# Designing a minibinder for a thioredoxin family protein

The target is a thioredoxin family protein from *Evansella clarkii*: MMLNCFLWEGKILKKINSGRELSKIIEDSREPLLVYAFTPMCGTCRLAKQLLVVLEQTEGVPAIIEIDINYFKEEAAKWEISSVPCLLYIENSELRDKVYAFESVTKLYSFAKEQ

The starting minibinder is: PFAITAAEEDRLRRLYRRAGRDDADTIAERNRERIREIVATSESQPEAEVLIKLAMSEMIIRVAQGNPEIERELIDVFREIIARFRAQ

Predicted structure:
Amino acid sequence: MMLNCFLWEGKILKKINSGRELSKIIEDSREPLLVYAFTPMCGTCRLAKQLLVVLEQTEGVPAIIEIDINYFKEEAAKWEISSVPCLLYIENSELRDKVYAFESVTKLYSFAKEQ
Amino acid sequence: PFAITAAEEDRLRRLYRRAGRDDADTIAERNRERIREIVATSESQPEAEVLIKLAMSEMIIRVAQGNPEIERELIDVFREIIARFRAQ
């Protein structure tokens, strides 16, 4: 991370560190929200994060926040998050959909824009 | 139709070899084919630009394997390619 923080521009995703803060953001949001779940020991999460930084800057893509799933065990159980990286689409305070695989950039782009 | 130029592809091939890839020609061919496909199937120029960035980010991270100089040089080439696409 430190040597080449972000491939295209020096942006980072907003990190949320508590379930209370996350619940408040979800409850207060009047638009769809993307939640990126990761762990520090996730070997593929660097790629996932770089793709999401690009996506967040894209017109029509909801705001993206990131959570270290180790601190969100209730949410992991509630949303049935079985592995990381995981991207969750939340609308009207409810999980609408989630995706685990970031292997198709086209599918990831479409997922983020919820057409 | 828009495509990676021979000069740009030669720069990429040299970087892939410097990254230790003995399949540099194959990677370069995949870059050319992927960008052609994205341009041909995207609904707009902004969409194509995002998809090019996403696809190239995936490739750059896999090729450079954490080498920051290789990452930077690869992104610089693709920034130039995207700028040329944007200017057409």

Every structure and effect described here is a model's prediction, untested in the lab.

## 1. L51Q

The binder's L51, on helix 3, rests against the target's Y109. Does L51Q improve predicted binding?

No, it declines sharply, and the mutant has no reliable pose. Glutamine's polar amide is probably a poor substitute for leucine against an aromatic ring.

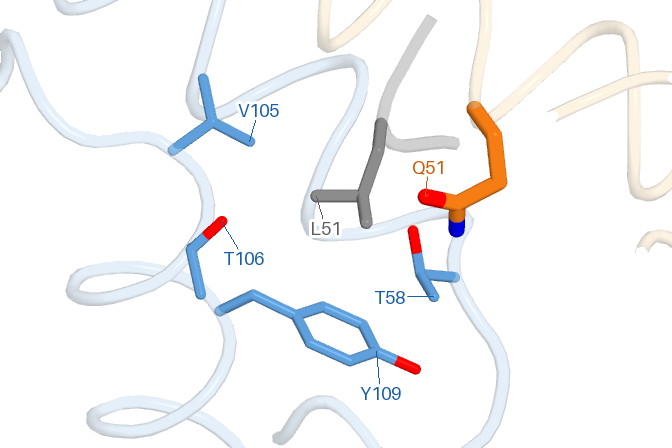
L51Q near target T106 and Y109, with the old side chain gray, the new one orange and target residues blue. In every panel, a dashed line is a polar contact in that particular model; the text follows the consensus of the predictions, so the two can differ.

## 2. L54G

Also on helix 3, the binder's L54 nestles among target L51, V54, L55 and V105. How does L54G compare with the starting design?

It is predicted to bind worse, with its position on the target uncertain. Glycine likely leaves this hydrophobic patch unfilled and may loosen the helix.

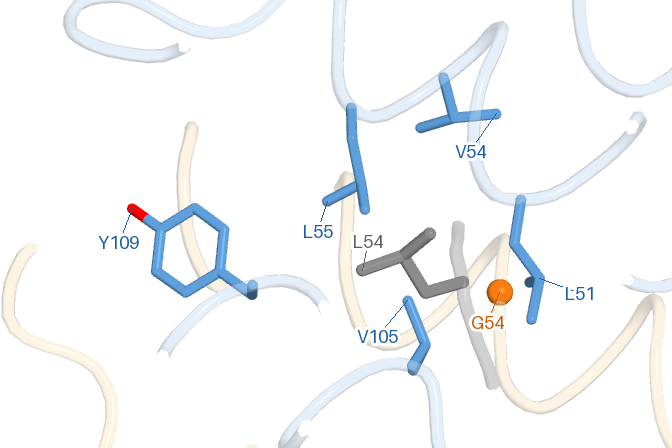
L54G beside target L51, V54, L55 and V105.

## 3. L54F + E71Q

The same leucine becomes phenylalanine, while helix 4's E71, which touches target L7 and forms a salt bridge with R46, becomes glutamine. Might this mutant bind more poorly?

Yes, much poorer binding is expected, and no dependable pose emerges. The ring may crowd the patch, or the lost charge may matter.

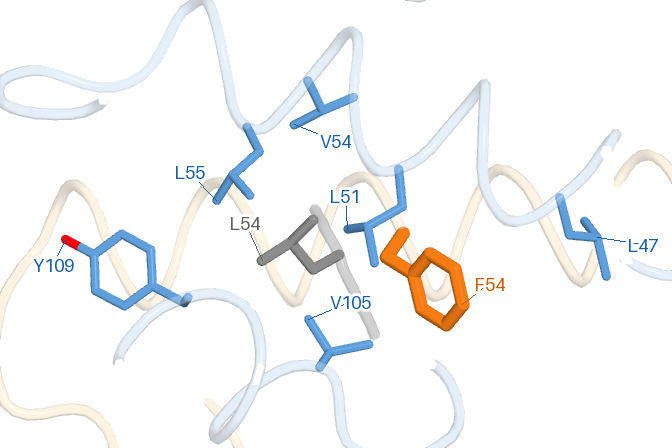
L54F among target L51, V54, L55 and V105.

## 4. R34K + V50R + S57Q + R79A

The binder's R34, on helix 2, grazes target V105 and T106, and its V50 touches T58 and Y109. Its S57 and R79 both hydrogen-bond to target W8. Do these swaps improve predicted binding?

Yes, and this becomes the best design so far. The pose shifts: K34 hydrogen-bonds to target T106, R50 lies against T58, Q57 meets F6 and V54, and A79 touches M2. The binder's L54 trades target L51 for T58 and Y109, while its own L51 gains T106. The new seating may suit both leucines, but no single swap can take the credit.

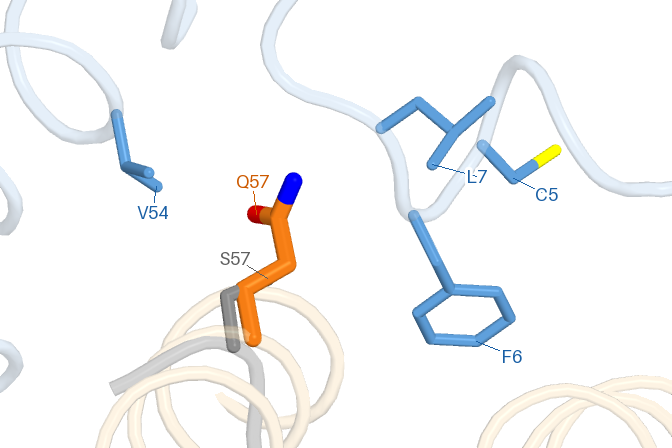
S57Q near target F6 and V54, with the old binder laid onto the new pose.

## 5. L51F + L54V

The binder's L51 now touches target T106 and Y109, and its L54 touches V54, T58, V105 and Y109. How does L51F + L54V compare with the best design so far?

It is predicted to bind far worse and cannot be placed reliably. Both replacements are hydrophobic, which suggests that shape matters too: phenylalanine is bulkier, and valine has less reach.

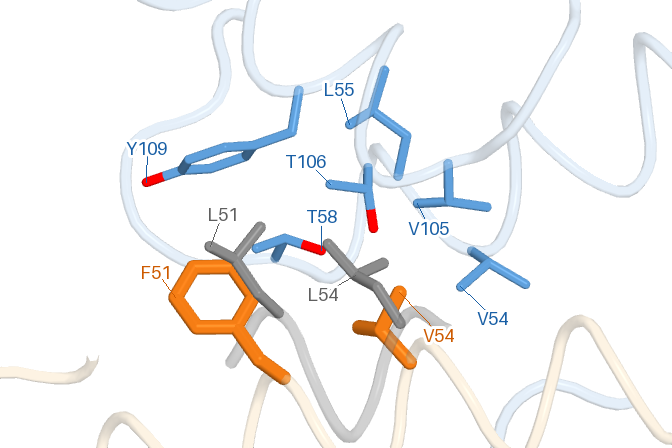
L51F and L54V facing target V54, V105, T106 and Y109.

## 6. E58D

The binder's E58, on helix 3, touches target L51, S104 and V105 and hydrogen-bonds to the V105 backbone. Might E58D bind more poorly?

Yes, much poorer binding is expected. Aspartate keeps the hydrogen bond and loses only S104, while binder R50 and K53 gain contacts. That hardly explains so large a drop, though the shorter side chain may strain the fit.

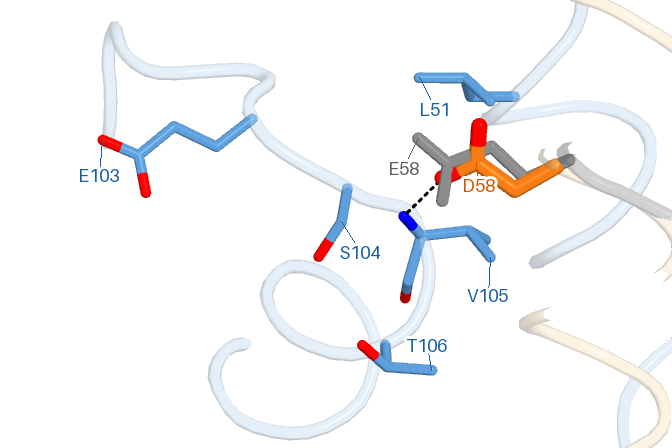
E58D beside target L51, S104 and V105.

## 7. K34E + M56Q + I61K + R62Y

The binder's K34 hydrogen-bonds to target T106, its M56 touches F6, and its I61 touches W8 and Q50. Its R62 lies along target L47 and hydrogen-bonds to the backbone of F102 and E103. Does this mutant improve predicted binding?

No, it falls steeply, leaving no trustworthy pose. Two hydrophobic side chains turn polar, a charge flips, and tyrosine is unlikely to reproduce arginine's backbone bonds. Any of these could be responsible.

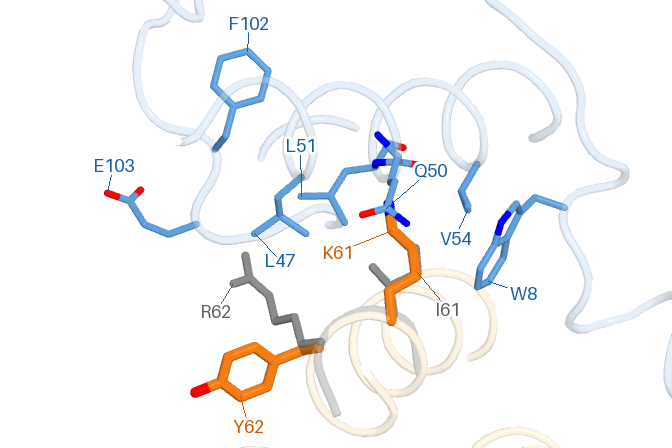
I61K and R62Y, laid onto the earlier design's pose, near target W8, Q50, F102 and E103.

## 8. M56I

The binder's M56, on helix 3, leans on target F6. How does M56I alone compare with the best design so far?

It is predicted to bind worse. Isoleucine makes no lasting target contact, binder F78 loses F6, and binder R62 loses its bond to F102. Branching right next to the backbone may keep isoleucine from reaching the ring.

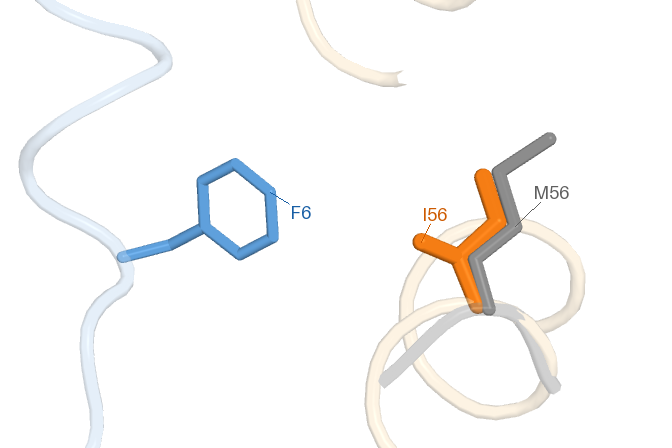
M56I beside target F6.

## 9. I82L

On helix 4, the binder's I82 only brushes target F6. Might I82L bind more poorly?

No, it should bind better, and it becomes the best design so far. L82 settles against target F6, probably because leucine branches farther from the backbone. Leucine also tends to suit helices better.

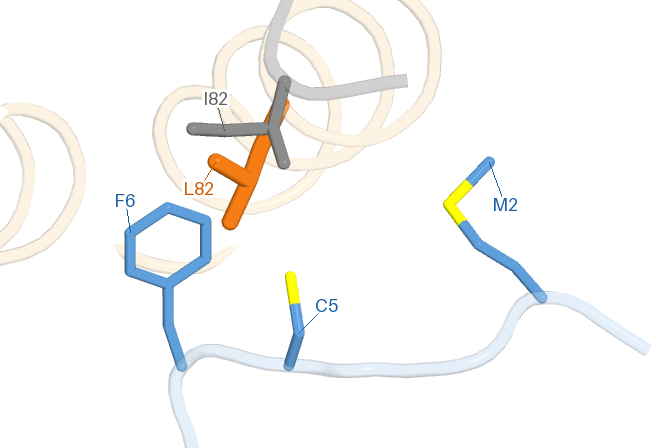
I82L near target M2, C5 and F6.

## 10. R50G + Q57L + D76E + E80D

The binder's R50 now touches target T58, pairs with E59 and hydrogen-bonds to Y109, while its Q57 touches F6, W8 and V54. On helix 4, D76 skims target M2 and E80 has no regular partner. Do these swaps improve predicted binding?

No, it drops a long way, and the pose becomes uncertain. R50G is a plausible culprit, removing a salt bridge and putting glycine in a helix, but it is never tested alone.

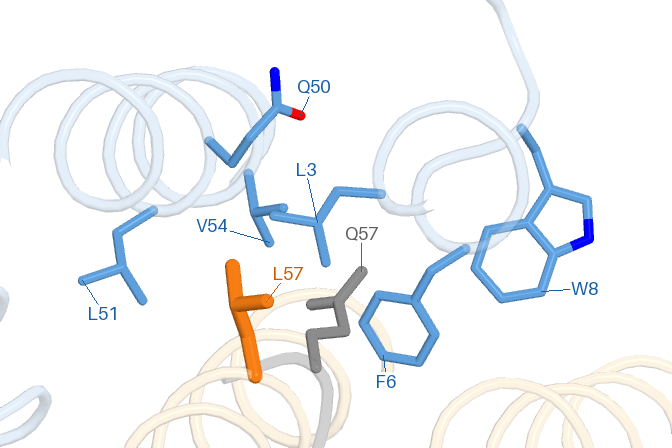
Q57L near target F6, W8 and V54.

## 11. E47A + L51Q + F78L + L82K

The binder's E47 grazes target Y109, its L51 touches T106 and Y109, and its F78 and L82 both meet F6. How does this mutant compare with the best design so far?

It is predicted to bind far worse. A47 has no stable contact, and Q51 keeps target Y109 but loses T106. L78 and K82 still reach target F6, and binder E71 gains a salt bridge with K11. L51Q was costly alone, so it likely contributes here.

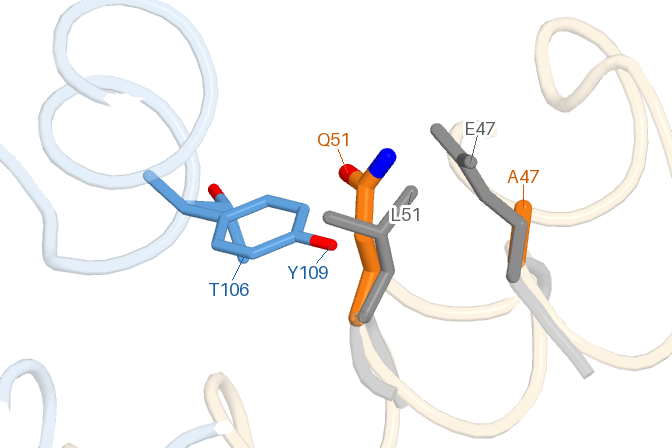
L51Q and E47A beside target T106 and Y109.

## 12. M56W + I75M

The binder's M56 and I75 touch target F6 from helices 3 and 4. Might M56W + I75M bind more poorly?

No, binding should be similar, and the swaps are not kept. W56 holds on to target F6, while M75 touches F6, L7 and W8 and makes a backbone hydrogen bond with N4. This region seems to tolerate larger hydrophobic residues, though the added contacts bring no clear gain.

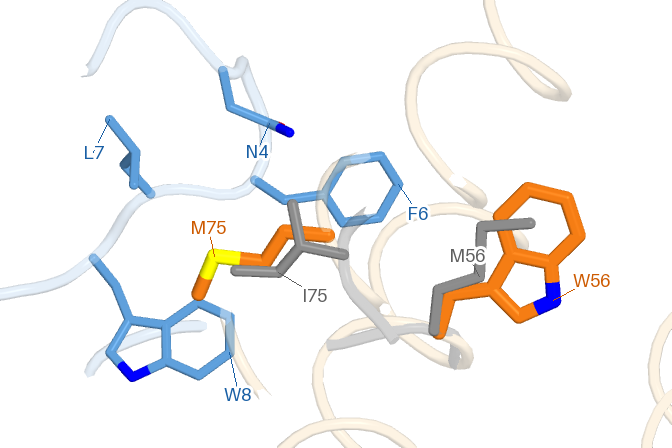
M56W and I75M around target N4, F6, L7 and W8.

## 13. L51P + A55I + E58M + E71D

The binder's L51 touches target T106 and Y109, and its E58 bonds to the V105 backbone. Its A55 sits lightly against target V105 and T106, and its E71 just reaches W8. Does this mutant improve predicted binding?

No, it declines heavily, with no convincing pose. Proline probably disrupts helix 3, and methionine cannot replace glutamate's hydrogen bond, though the effects cannot be separated.

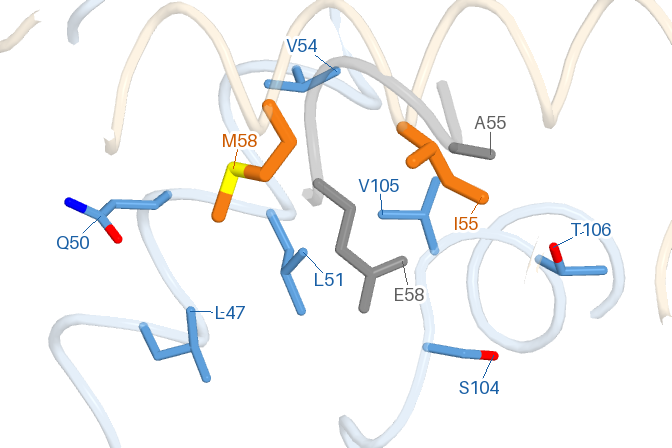
E58M and A55I near target L51, S104, V105 and T106.

## 14. L51V + L54I + M56R + E71R

The binder's L51 and L54 together cover target V54, L55, T58, V105, T106 and Y109. Its M56 touches target F6, and its E71 brushes W8. How do these swaps compare with the best design so far?

The mutant is predicted to bind far worse. V51 keeps its partners, but I54 loses target V54 and L55, and neither arginine finds a lasting contact. Binder Q57 and I75 also lose F6. Weaker coverage of both hydrophobic areas is a likely cause.

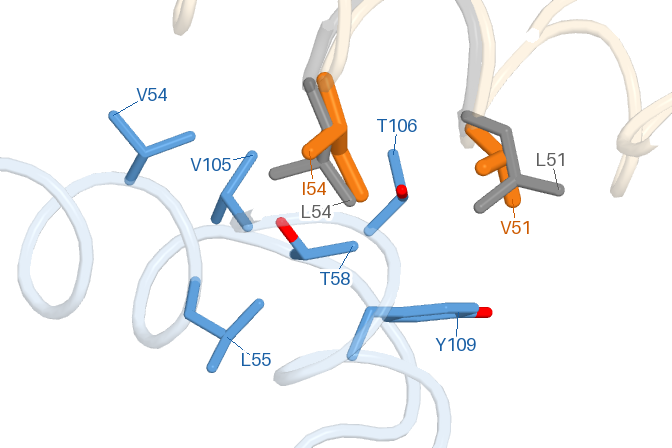
L51V and L54I facing target V54, L55, V105 and Y109.

## 15. M56L + I75V

The binder's two F6 neighbors, M56 and I75, change to leucine and valine. Might this mutant bind more poorly?

No, it should bind better, making it the best design so far. Both residues keep contact with target F6, and V75 adds M2. The pair may fit more snugly around the ring, although neither swap is tested alone.

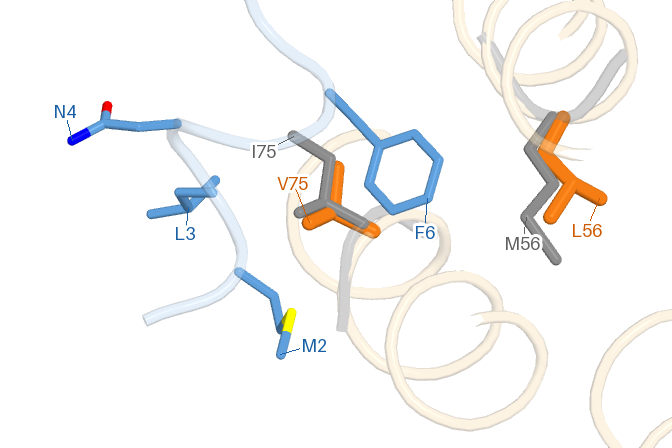
M56L and I75V near target M2 and F6.

## 16. K34N + L51A + E58M + A79R

The binder's K34 and E58 hydrogen-bond to target T106 and V105, respectively. Its L51 touches target T106 and Y109, and its A79 touches M2. Does this mutant improve predicted binding?

No, it is much weaker, and the pose is unresolved. Shrinking L51 and removing E58's carboxylate are both suspects, since single swaps at each position hurt earlier.

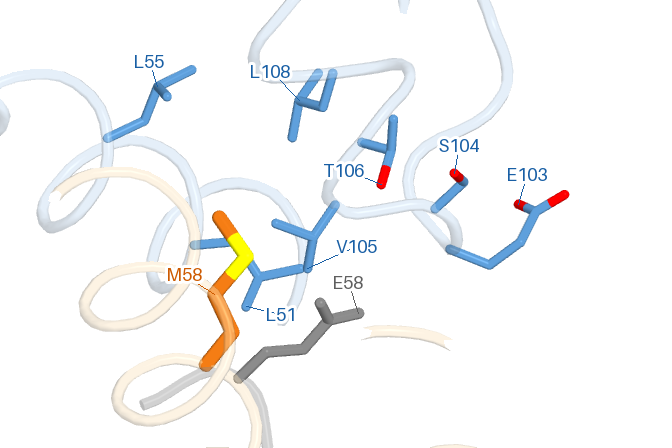
E58M beside target L51, S104 and V105.

## What the predictions favor

The best design overall is mutant 15, carrying R34K + V50R + M56L + S57Q + I75V + R79A + I82L. It is predicted to bind far better than the start, with a confidently modelled interface.

Its sequence is: PFAITAAEEDRLRRLYRRAGRDDADTIAERNREKIREIVATSESQPEAERLIKLALQEMIIRVAQGNPEIERELVDVFAEILARFRAQ

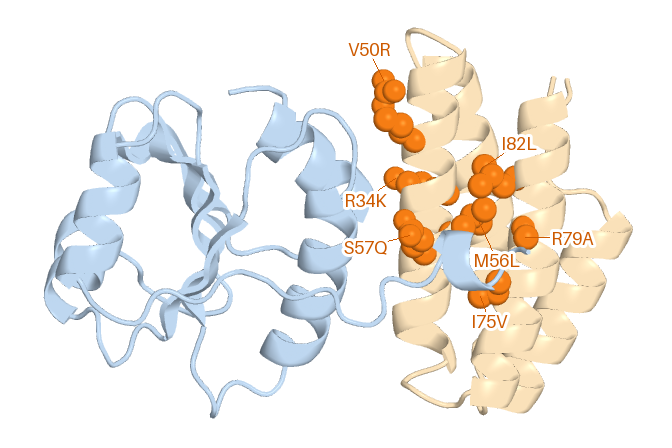
The final complex, with the target pale blue, the binder pale orange and side chains that differ from the start as orange spheres.

Helix 3 carries most of the interface. The predictions favor leucine at binder positions 51 and 54, covering the target's largely hydrophobic surface from V54 and L55 to V105 and Y109. They also favor glutamate at 58, bonded to the target's V105 backbone, where even aspartate does badly.

Target F6 is best surrounded by the binder's hydrophobic L56, I60, V75 and F78, alongside Q57, with V75 and A79 meeting target M2. Leucine beats isoleucine at binder position 82, although its F6 contact is not evident in the final model.

Polar partners complete the interface, though none is tested alone: binder K34 with target T106, E47 with Y109, R50 with E59, K53 with the C5 backbone, and R62 with the backbone of F102 and E103.

The clearest things to avoid in the binder are glutamine at 51, glycine at 54, isoleucine at 56 and aspartate at 58. Every mutant that alters 51, 54 or 58 is predicted to bind worse, while the side facing target F6 leaves more room for tuning.